Researcher: The surface our nanobody covers is a loop and its neighbouring helices and strand on a LysR family transcriptional regulator from Bacillus.

Target: MTKLITFQYKVFLTVVECGSFTKAGEKLGLTQSGVSHNIAKLESELGVVLLRRNRNGLSLTDAGDAAYSANHSSCVIA

Starting nanobody: QVQLQESGGGLVQPGGSLRLSCAASGTGASLNAMGWYRQAPGKERELVASIFRGDPTLYAESVEGRFTISRDNVKNTLYLQMNSLKPEDTAMYYCRDYNSESWGQGTQVTVSS

This is the structural model for those sequences.
Amino acid sequence: MTKLITFQYKVFLTVVECGSFTKAGEKLGLTQSGVSHNIAKLESELGVVLLRRNRNGLSLTDAGDAAYSANHSSCVIA
Amino acid sequence: QVQLQESGGGLVQPGGSLRLSCAASGTGASLNAMGWYRQAPGKERELVASIFRGDPTLYAESVEGRFTISRDNVKNTLYLQMNSLKPEDTAMYYCRDYNSESWGQGTQVTVSS
């Protein structure tokens, strides 16, 4: 397990908790585009979309809910 | 259209084991990201385990250490090995293909003394 994969997952968790890419960026020291890039990399590595944006805000896909709801500082990607 | 068919459920005593299978078929079947869910009578469907591309796995706390999700990409089949079964594991078990958003029809697992 690499620290980059762990960081990307941390970024995802922070986005879900904050409900906002911008607010997650503020907590993590990243721009909104930096948050989005890390989410996109995580989704590419997992082979699945985790988040969708709609007119009512940010929502989880079922895969996103699975990734978030697992008790998962121990989640291993790779 | 992806089609999923679960099998391997049954009646088992507490402490026993079962292995569930989910065979995937159909146009565009890609088994990169899949999961097992369960639904007990009168309860909402809940996540049990997931597996993603490259084989990272995630488990519900209630089954961690007892259940193992795995995949055979040659057979296009998802598995759930269930050990140390408890009465609270009694439920209809469904497989889910996250990318096609397909569900199987379910297989019943009953754990009863």

What holds them together?

Modeller: The binder's Ala33, Phe52, Arg53 and Asn99 meet the target's Ser44 to Val48 stretch, while Leu47, Leu58 and Tyr98 rest on an alanine-rich helix. Binder Arg96 and Glu101 form salt bridges with target Asp62 and Arg52, respectively. Numbering is sequential along each chain, with no antibody scheme. All structures and binding outcomes here are computed, not measured.

Researcher: Taking the starting nanobody as the parent, is p.Thr57Glu/p.Glu101Arg predicted to harm or help the complex?

Modeller: Harm it, greatly. No reliable pose emerges. Binder Thr57 has no steady contact, but Glu101 pairs with target Arg52, so reversing its charge plausibly turns attraction into repulsion.

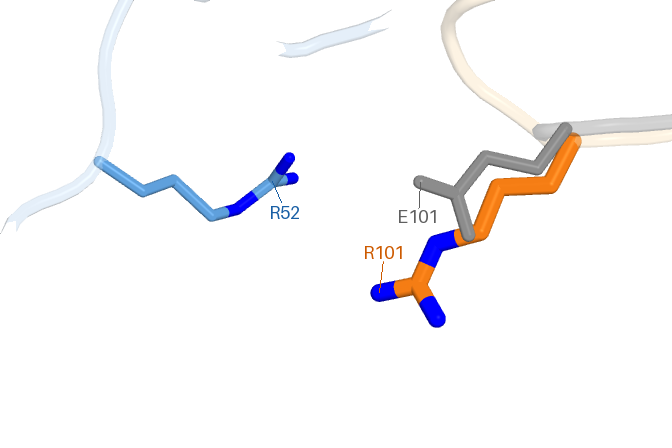
Binder p.Glu101Arg near target Arg52, overlaid on the parent's pose, with old side chains gray, new ones orange and target residues blue. Here and below, any dashes link polar atoms that lie close in one sampled model; only those that persist from model to model count as bonds in the text.

Researcher: Would p.Tyr98Met strengthen the grip?

Modeller: No, the predicted grip is far weaker, and the pose is uncertain. Binder Tyr98 lies against target Asp62 and Ala63, and flexible methionine apparently cannot replace its broad, rigid ring.

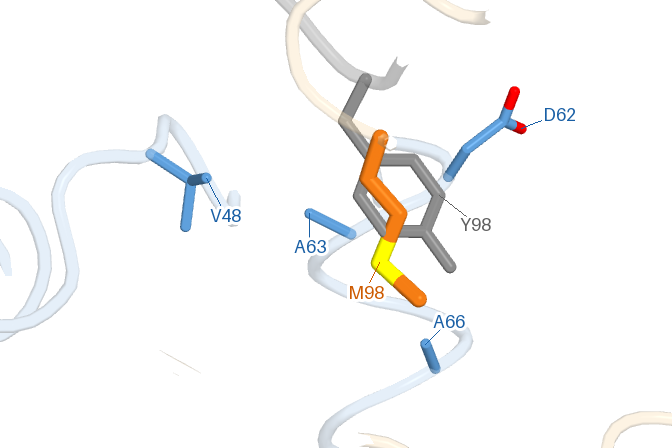
Binder p.Tyr98Met near target Val48, Asp62, Ala63 and Ala66.

Researcher: Up, down or flat for p.Leu31Phe/p.Glu101Arg?

Modeller: Predicted binding goes down. Binder position 31 makes no lasting contact either way, while Arg101 puts a positive charge beside target Arg52. Repulsion replacing the salt bridge is the likely cause.

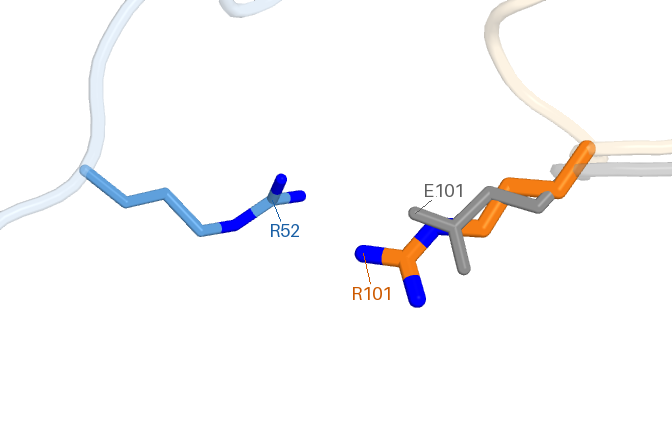
Binder p.Glu101Arg beside target Arg52.

Researcher: Is p.Gly54Leu/p.Asp55Asn harmful or helpful?

Modeller: Harmful, in the model. Neither original CDR2 residue holds the target; Leu54 now reaches target Glu45, while Asn55 stays free. The added contact doesn't explain the loss, though the loop may need glycine's flexibility.

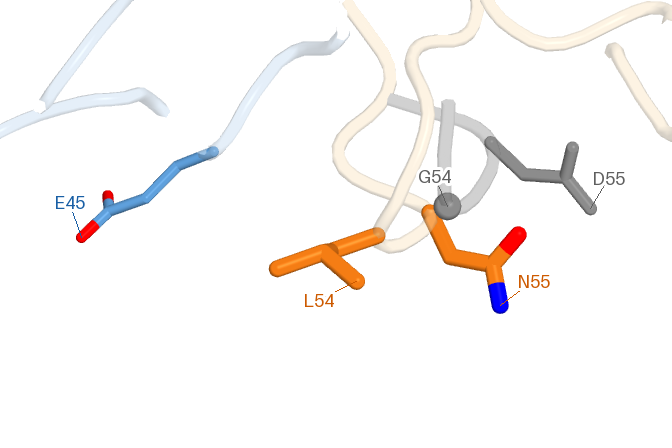
Binder p.Gly54Leu/p.Asp55Asn near target Glu45.

Researcher: Would p.Arg53Gln/p.Tyr98Gln tighten binding?

Modeller: No, it is expected to loosen greatly, with no dependable pose. The parent's Arg53 hydrogen-bonds to the backbone of target Ser44 and Leu46 and lies along Leu46 and Gly47. The Tyr98 ring goes too, so I cannot divide the blame.

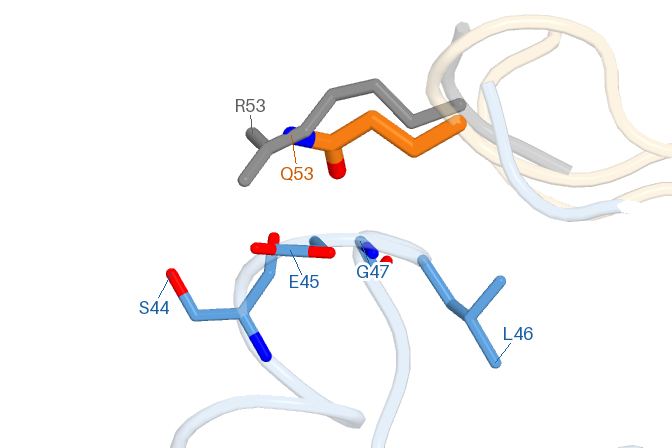
Binder p.Arg53Gln on the parent's pose, near target Ser44 to Gly47.

Researcher: Which way does p.Phe52Tyr/p.Glu101Asp move binding?

Modeller: Far down, by prediction, and the binder has no convincing placement. Its Phe52 ordinarily covers target Leu46 and Val48. The added hydroxyl might need room, or the shorter Asp101 might fall short of target Arg52.

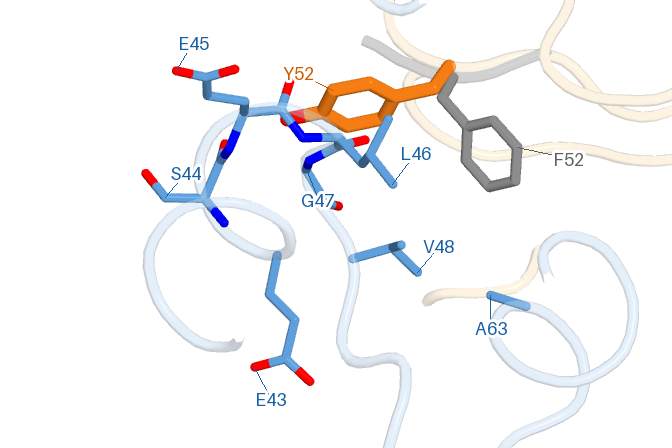
Binder p.Phe52Tyr on the parent's pose, near target Leu46, Val48 and Ala63.

Researcher: Does p.Gly54Glu/p.Arg96Asn hurt or help?

Modeller: It is predicted to hurt badly, leaving the pose unresolved. Neutral Asn96 cannot keep the salt bridge with target Asp62, and Glu54 may bring like charge near target Glu45. Either could contribute.

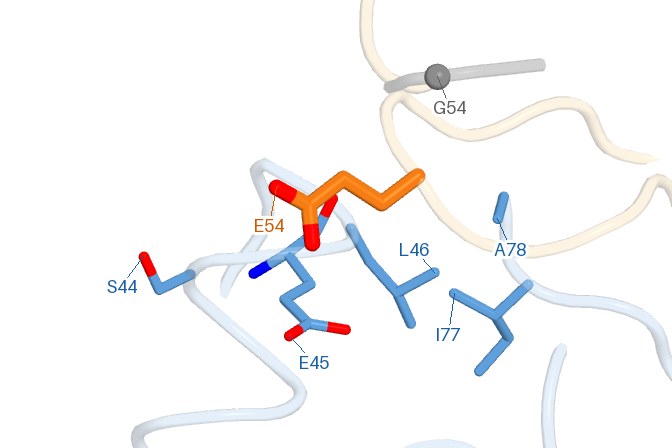
Binder p.Gly54Glu on the parent's pose, near target Ser44, Glu45 and Leu46.

Researcher: Would p.Ser50Thr give a firmer hold?

Modeller: Yes, the computed hold is stronger. Binder Ser50 only grazes target Ala66, whereas threonine sits against it, its extra methyl probably filling a small gap. The pose shifts, and binder Asn32 meets target Gly47. This variant becomes the parent.

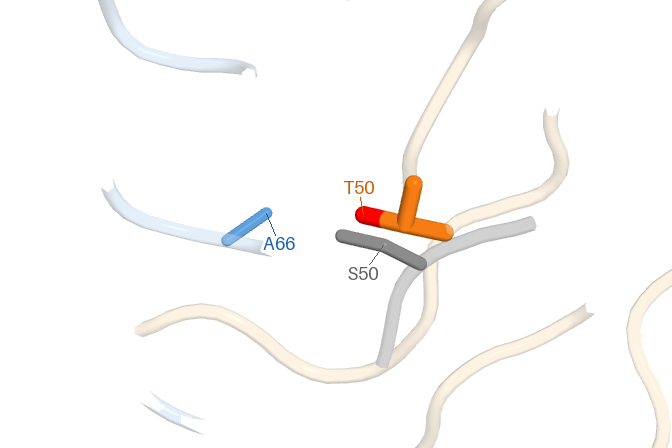
Binder p.Ser50Thr beside target Ala66.

Researcher: Up, down or flat with p.Phe52Tyr/p.Leu58Ile?

Modeller: Up, the model says. Binder Tyr52 still covers target Leu46 and Val48 and adds hydrogen bonds to the backbone of Ala63 and Ala67. Ile58 keeps target Ala70 but loses Ala67. The new bonds plausibly help, though neither mutation is isolated. Tyrosine's earlier poor showing may reflect Asp101 or the different parent. Both mutations carry forward.

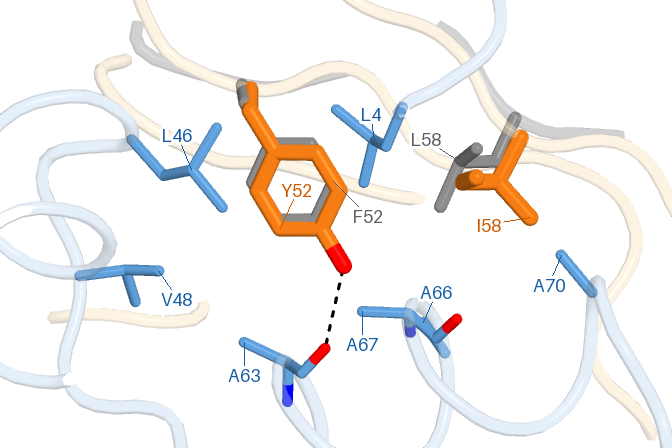
Binder p.Phe52Tyr/p.Leu58Ile near target Leu46, Val48, Ala63, Ala67 and Ala70.

Researcher: Is p.Thr50Leu/p.Pro56Tyr good or bad for the complex?

Modeller: Very bad, as modelled. Binder position 56 trades target Leu4 for Thr2, Glu45 and Leu46, hydrogen-bonding to Glu45. But Leu50 merely brushes target Ala63 and Ala66, and binder Tyr52 loses its bond to Ala67. Leucine may be too bulky to seat against the helix.

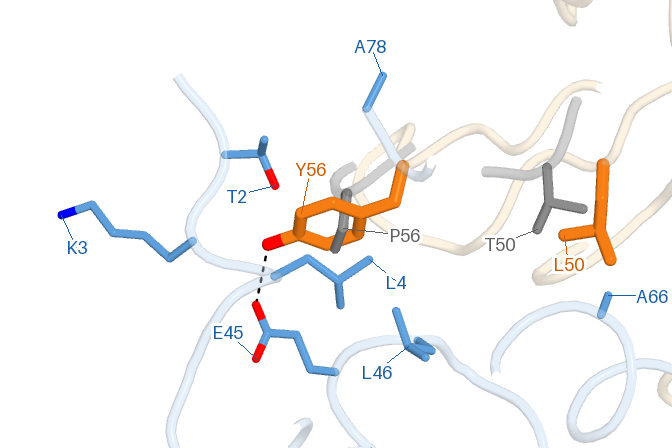
Binder p.Thr50Leu/p.Pro56Tyr near target Thr2, Glu45, Leu46 and Ala66.

Researcher: Would p.Asp55Val/p.Thr57Tyr strengthen binding?

Modeller: No, predicted binding is much weaker, without a trustworthy pose. Neither original binder residue steadily touches the target, so contacts don't explain this. The shape of CDR2 may suffer.

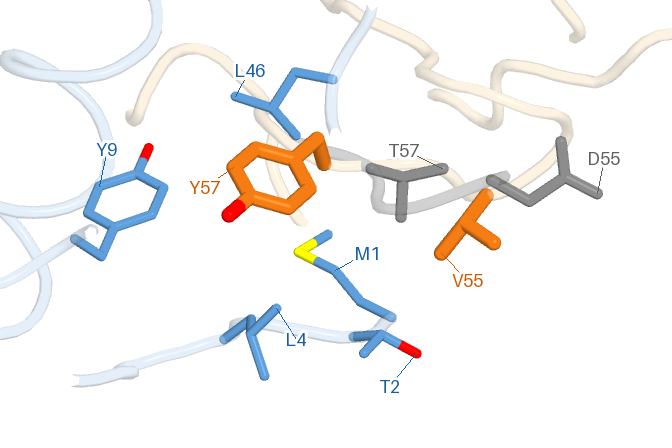
Binder p.Asp55Val/p.Thr57Tyr near target Met1, Thr2, Leu4 and Leu46.

Researcher: Where does p.Asn32Ile/p.Pro56Tyr take binding?

Modeller: Up, in the prediction. Binder Ile32 retains the contact with target Gly47. Tyr56 leaves target Leu4 to lie against Ile5, Glu45 and Leu46, with a hydrogen bond to Glu45; its ring and hydroxyl seem suited to that mixed greasy and polar patch. Binder Arg53 also gains Glu45, and Ile58 gains Ala67. The mutations share the credit, but this points to Leu50 as the earlier problem. This is the new parent.

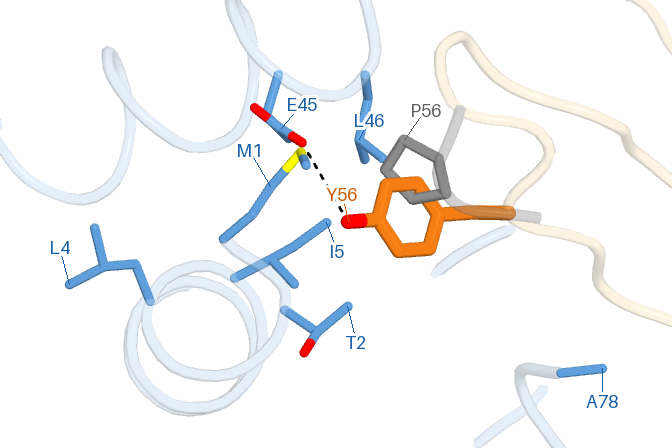
Binder p.Pro56Tyr near target Leu4, Ile5, Glu45 and Leu46.

Researcher: Is p.Tyr59Asn/p.Tyr98Arg harmful or helpful?

Modeller: Very harmful, by computation, and no clear pose remains. Binder Tyr59 has no steady target contact, but Tyr98 does. Arginine might seem to suit target Asp62, yet this variant fares poorly like the others lacking that ring.

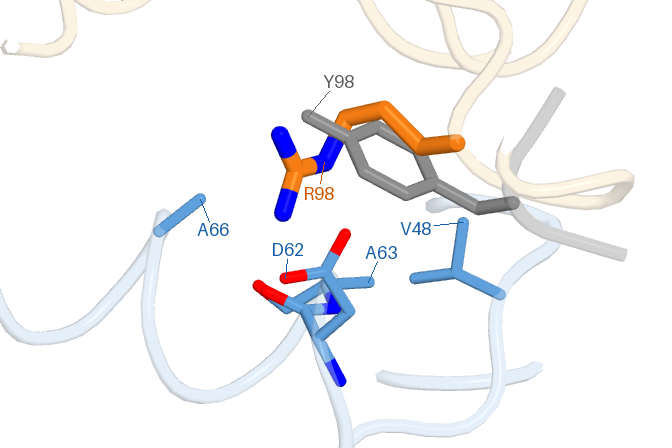
Binder p.Tyr98Arg near target Val48, Asp62, Ala63 and Ala66.

Researcher: Would p.Ala33Tyr/p.Thr57Tyr improve the grip?

Modeller: No, the expected grip is far poorer and the placement doubtful. Binder Ala33 fits against target Val48, where a ring may crowd the interface. Thr57 only skims target Ile77, but tyrosine there has accompanied a large loss before, so both are suspect.

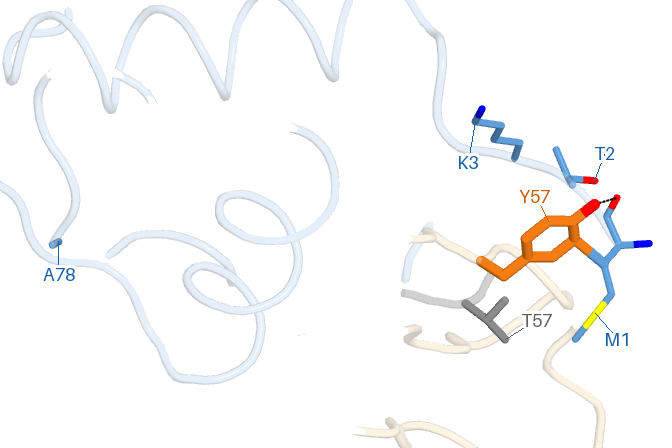
Binder p.Thr57Tyr near target Met1, Thr2, Lys3 and Ala78.

Researcher: Up, down or flat for p.Thr57Ser/p.Tyr59Met?

Modeller: About flat, as predicted. Binder Ser57 gives up the faint touch on target Ile77, and position 59 has no steady contact before or after. Little seems at stake, and the parent stays.

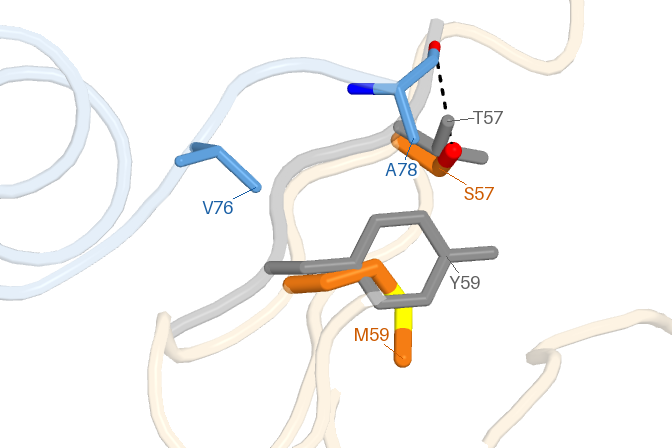
Binder p.Thr57Ser/p.Tyr59Met near target Val76 and Ala78.

Researcher: Does p.Ile58Tyr/p.Arg96Lys harm or help?

Modeller: The model expects harm. Binder position 58 keeps target Ala70 but swaps Ala67 for Ser69, while Tyr52 now leans on Ala67. Lys96 lies against target Asp62 and preserves the salt bridge. The contacts give no clear cause; the ring may fit less well, or lysine may pair less effectively.

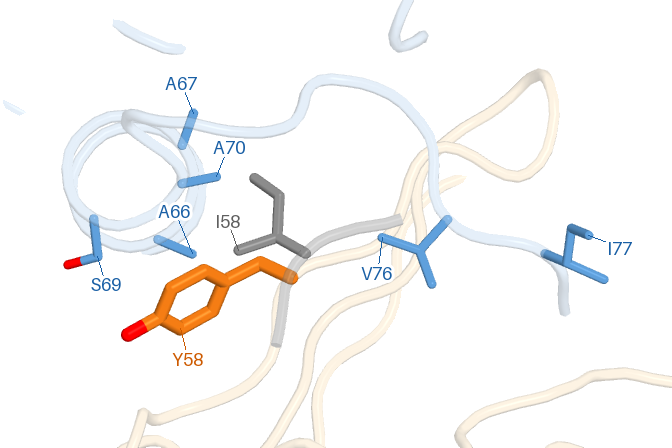
Binder p.Ile58Tyr near target Ala67, Ser69 and Ala70.

Researcher: Would p.Tyr52Leu/p.Tyr56Arg make binding stronger?

Modeller: No, predicted binding weakens. Binder Leu52 keeps target Leu46 but loses Val48 and both backbone hydrogen bonds. Arg56 bonds to the backbone of target Glu45 without the ring's packing. Binder Thr50 also leaves target Ala66, although Tyr98 gains Val48. Losing two rings probably costs too much contact surface.

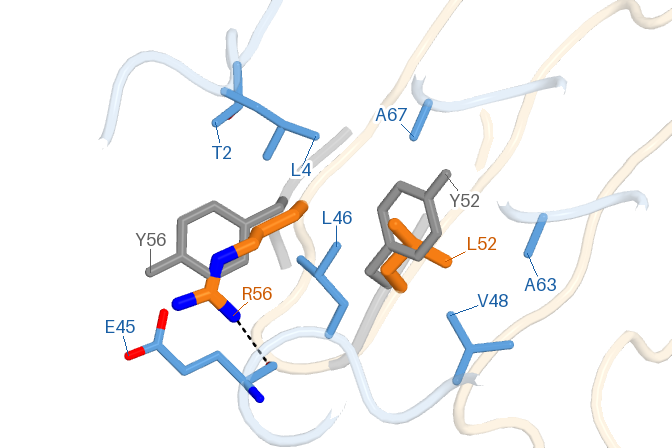
Binder p.Tyr52Leu/p.Tyr56Arg near target Glu45, Leu46, Val48, Ala63 and Ala67.

Researcher: Which design comes out best overall?

Modeller: The one carrying p.Asn32Ile/p.Ser50Thr/p.Phe52Tyr/p.Pro56Tyr/p.Leu58Ile. It is predicted to bind far better than the start, with a confidently modelled interface.

Its sequence: QVQLQESGGGLVQPGGSLRLSCAASGTGASLIAMGWYRQAPGKERELVATIYRGDYTIYAESVEGRFTISRDNVKNTLYLQMNSLKPEDTAMYYCRDYNSESWGQGTQVTVSS

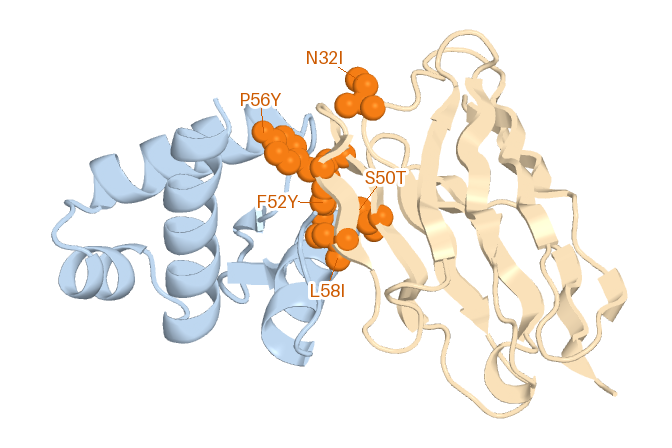
The final complex, with the target pale blue, the binder pale orange and side chains that differ from the start as orange spheres.

Researcher: So what does this target want from a binder?

Modeller: The predictions favor tyrosines at three binder positions: 52 over target Leu46 and Val48, bonding to the helix backbone; 56 against Ile5, Glu45 and Leu46; and 98 on Asp62 and Ala63. The target's alanine-rich helix suits modest side chains, with binder Thr50 and framework Leu47 on Ala66, and Ile58 on Ala67 and Ala70.

Along the target's Ser44 to Val48 stretch, the best model has binder Ile32 and small Ala33 making close contact, and Arg53 and Asn99 hydrogen-bonding to the backbone. The predictions also favor complementary charges, with binder Arg96 facing target Asp62 and binder Glu101 facing target Arg52.

They argue against a positive charge at binder position 101, losing the ring at 98, replacing Gly54, and adding bulk at 33, 50, 57 or 58. Most of those cautions come from paired mutations, so only the gain from Thr50 and the cost of Met98 are individually established in the model.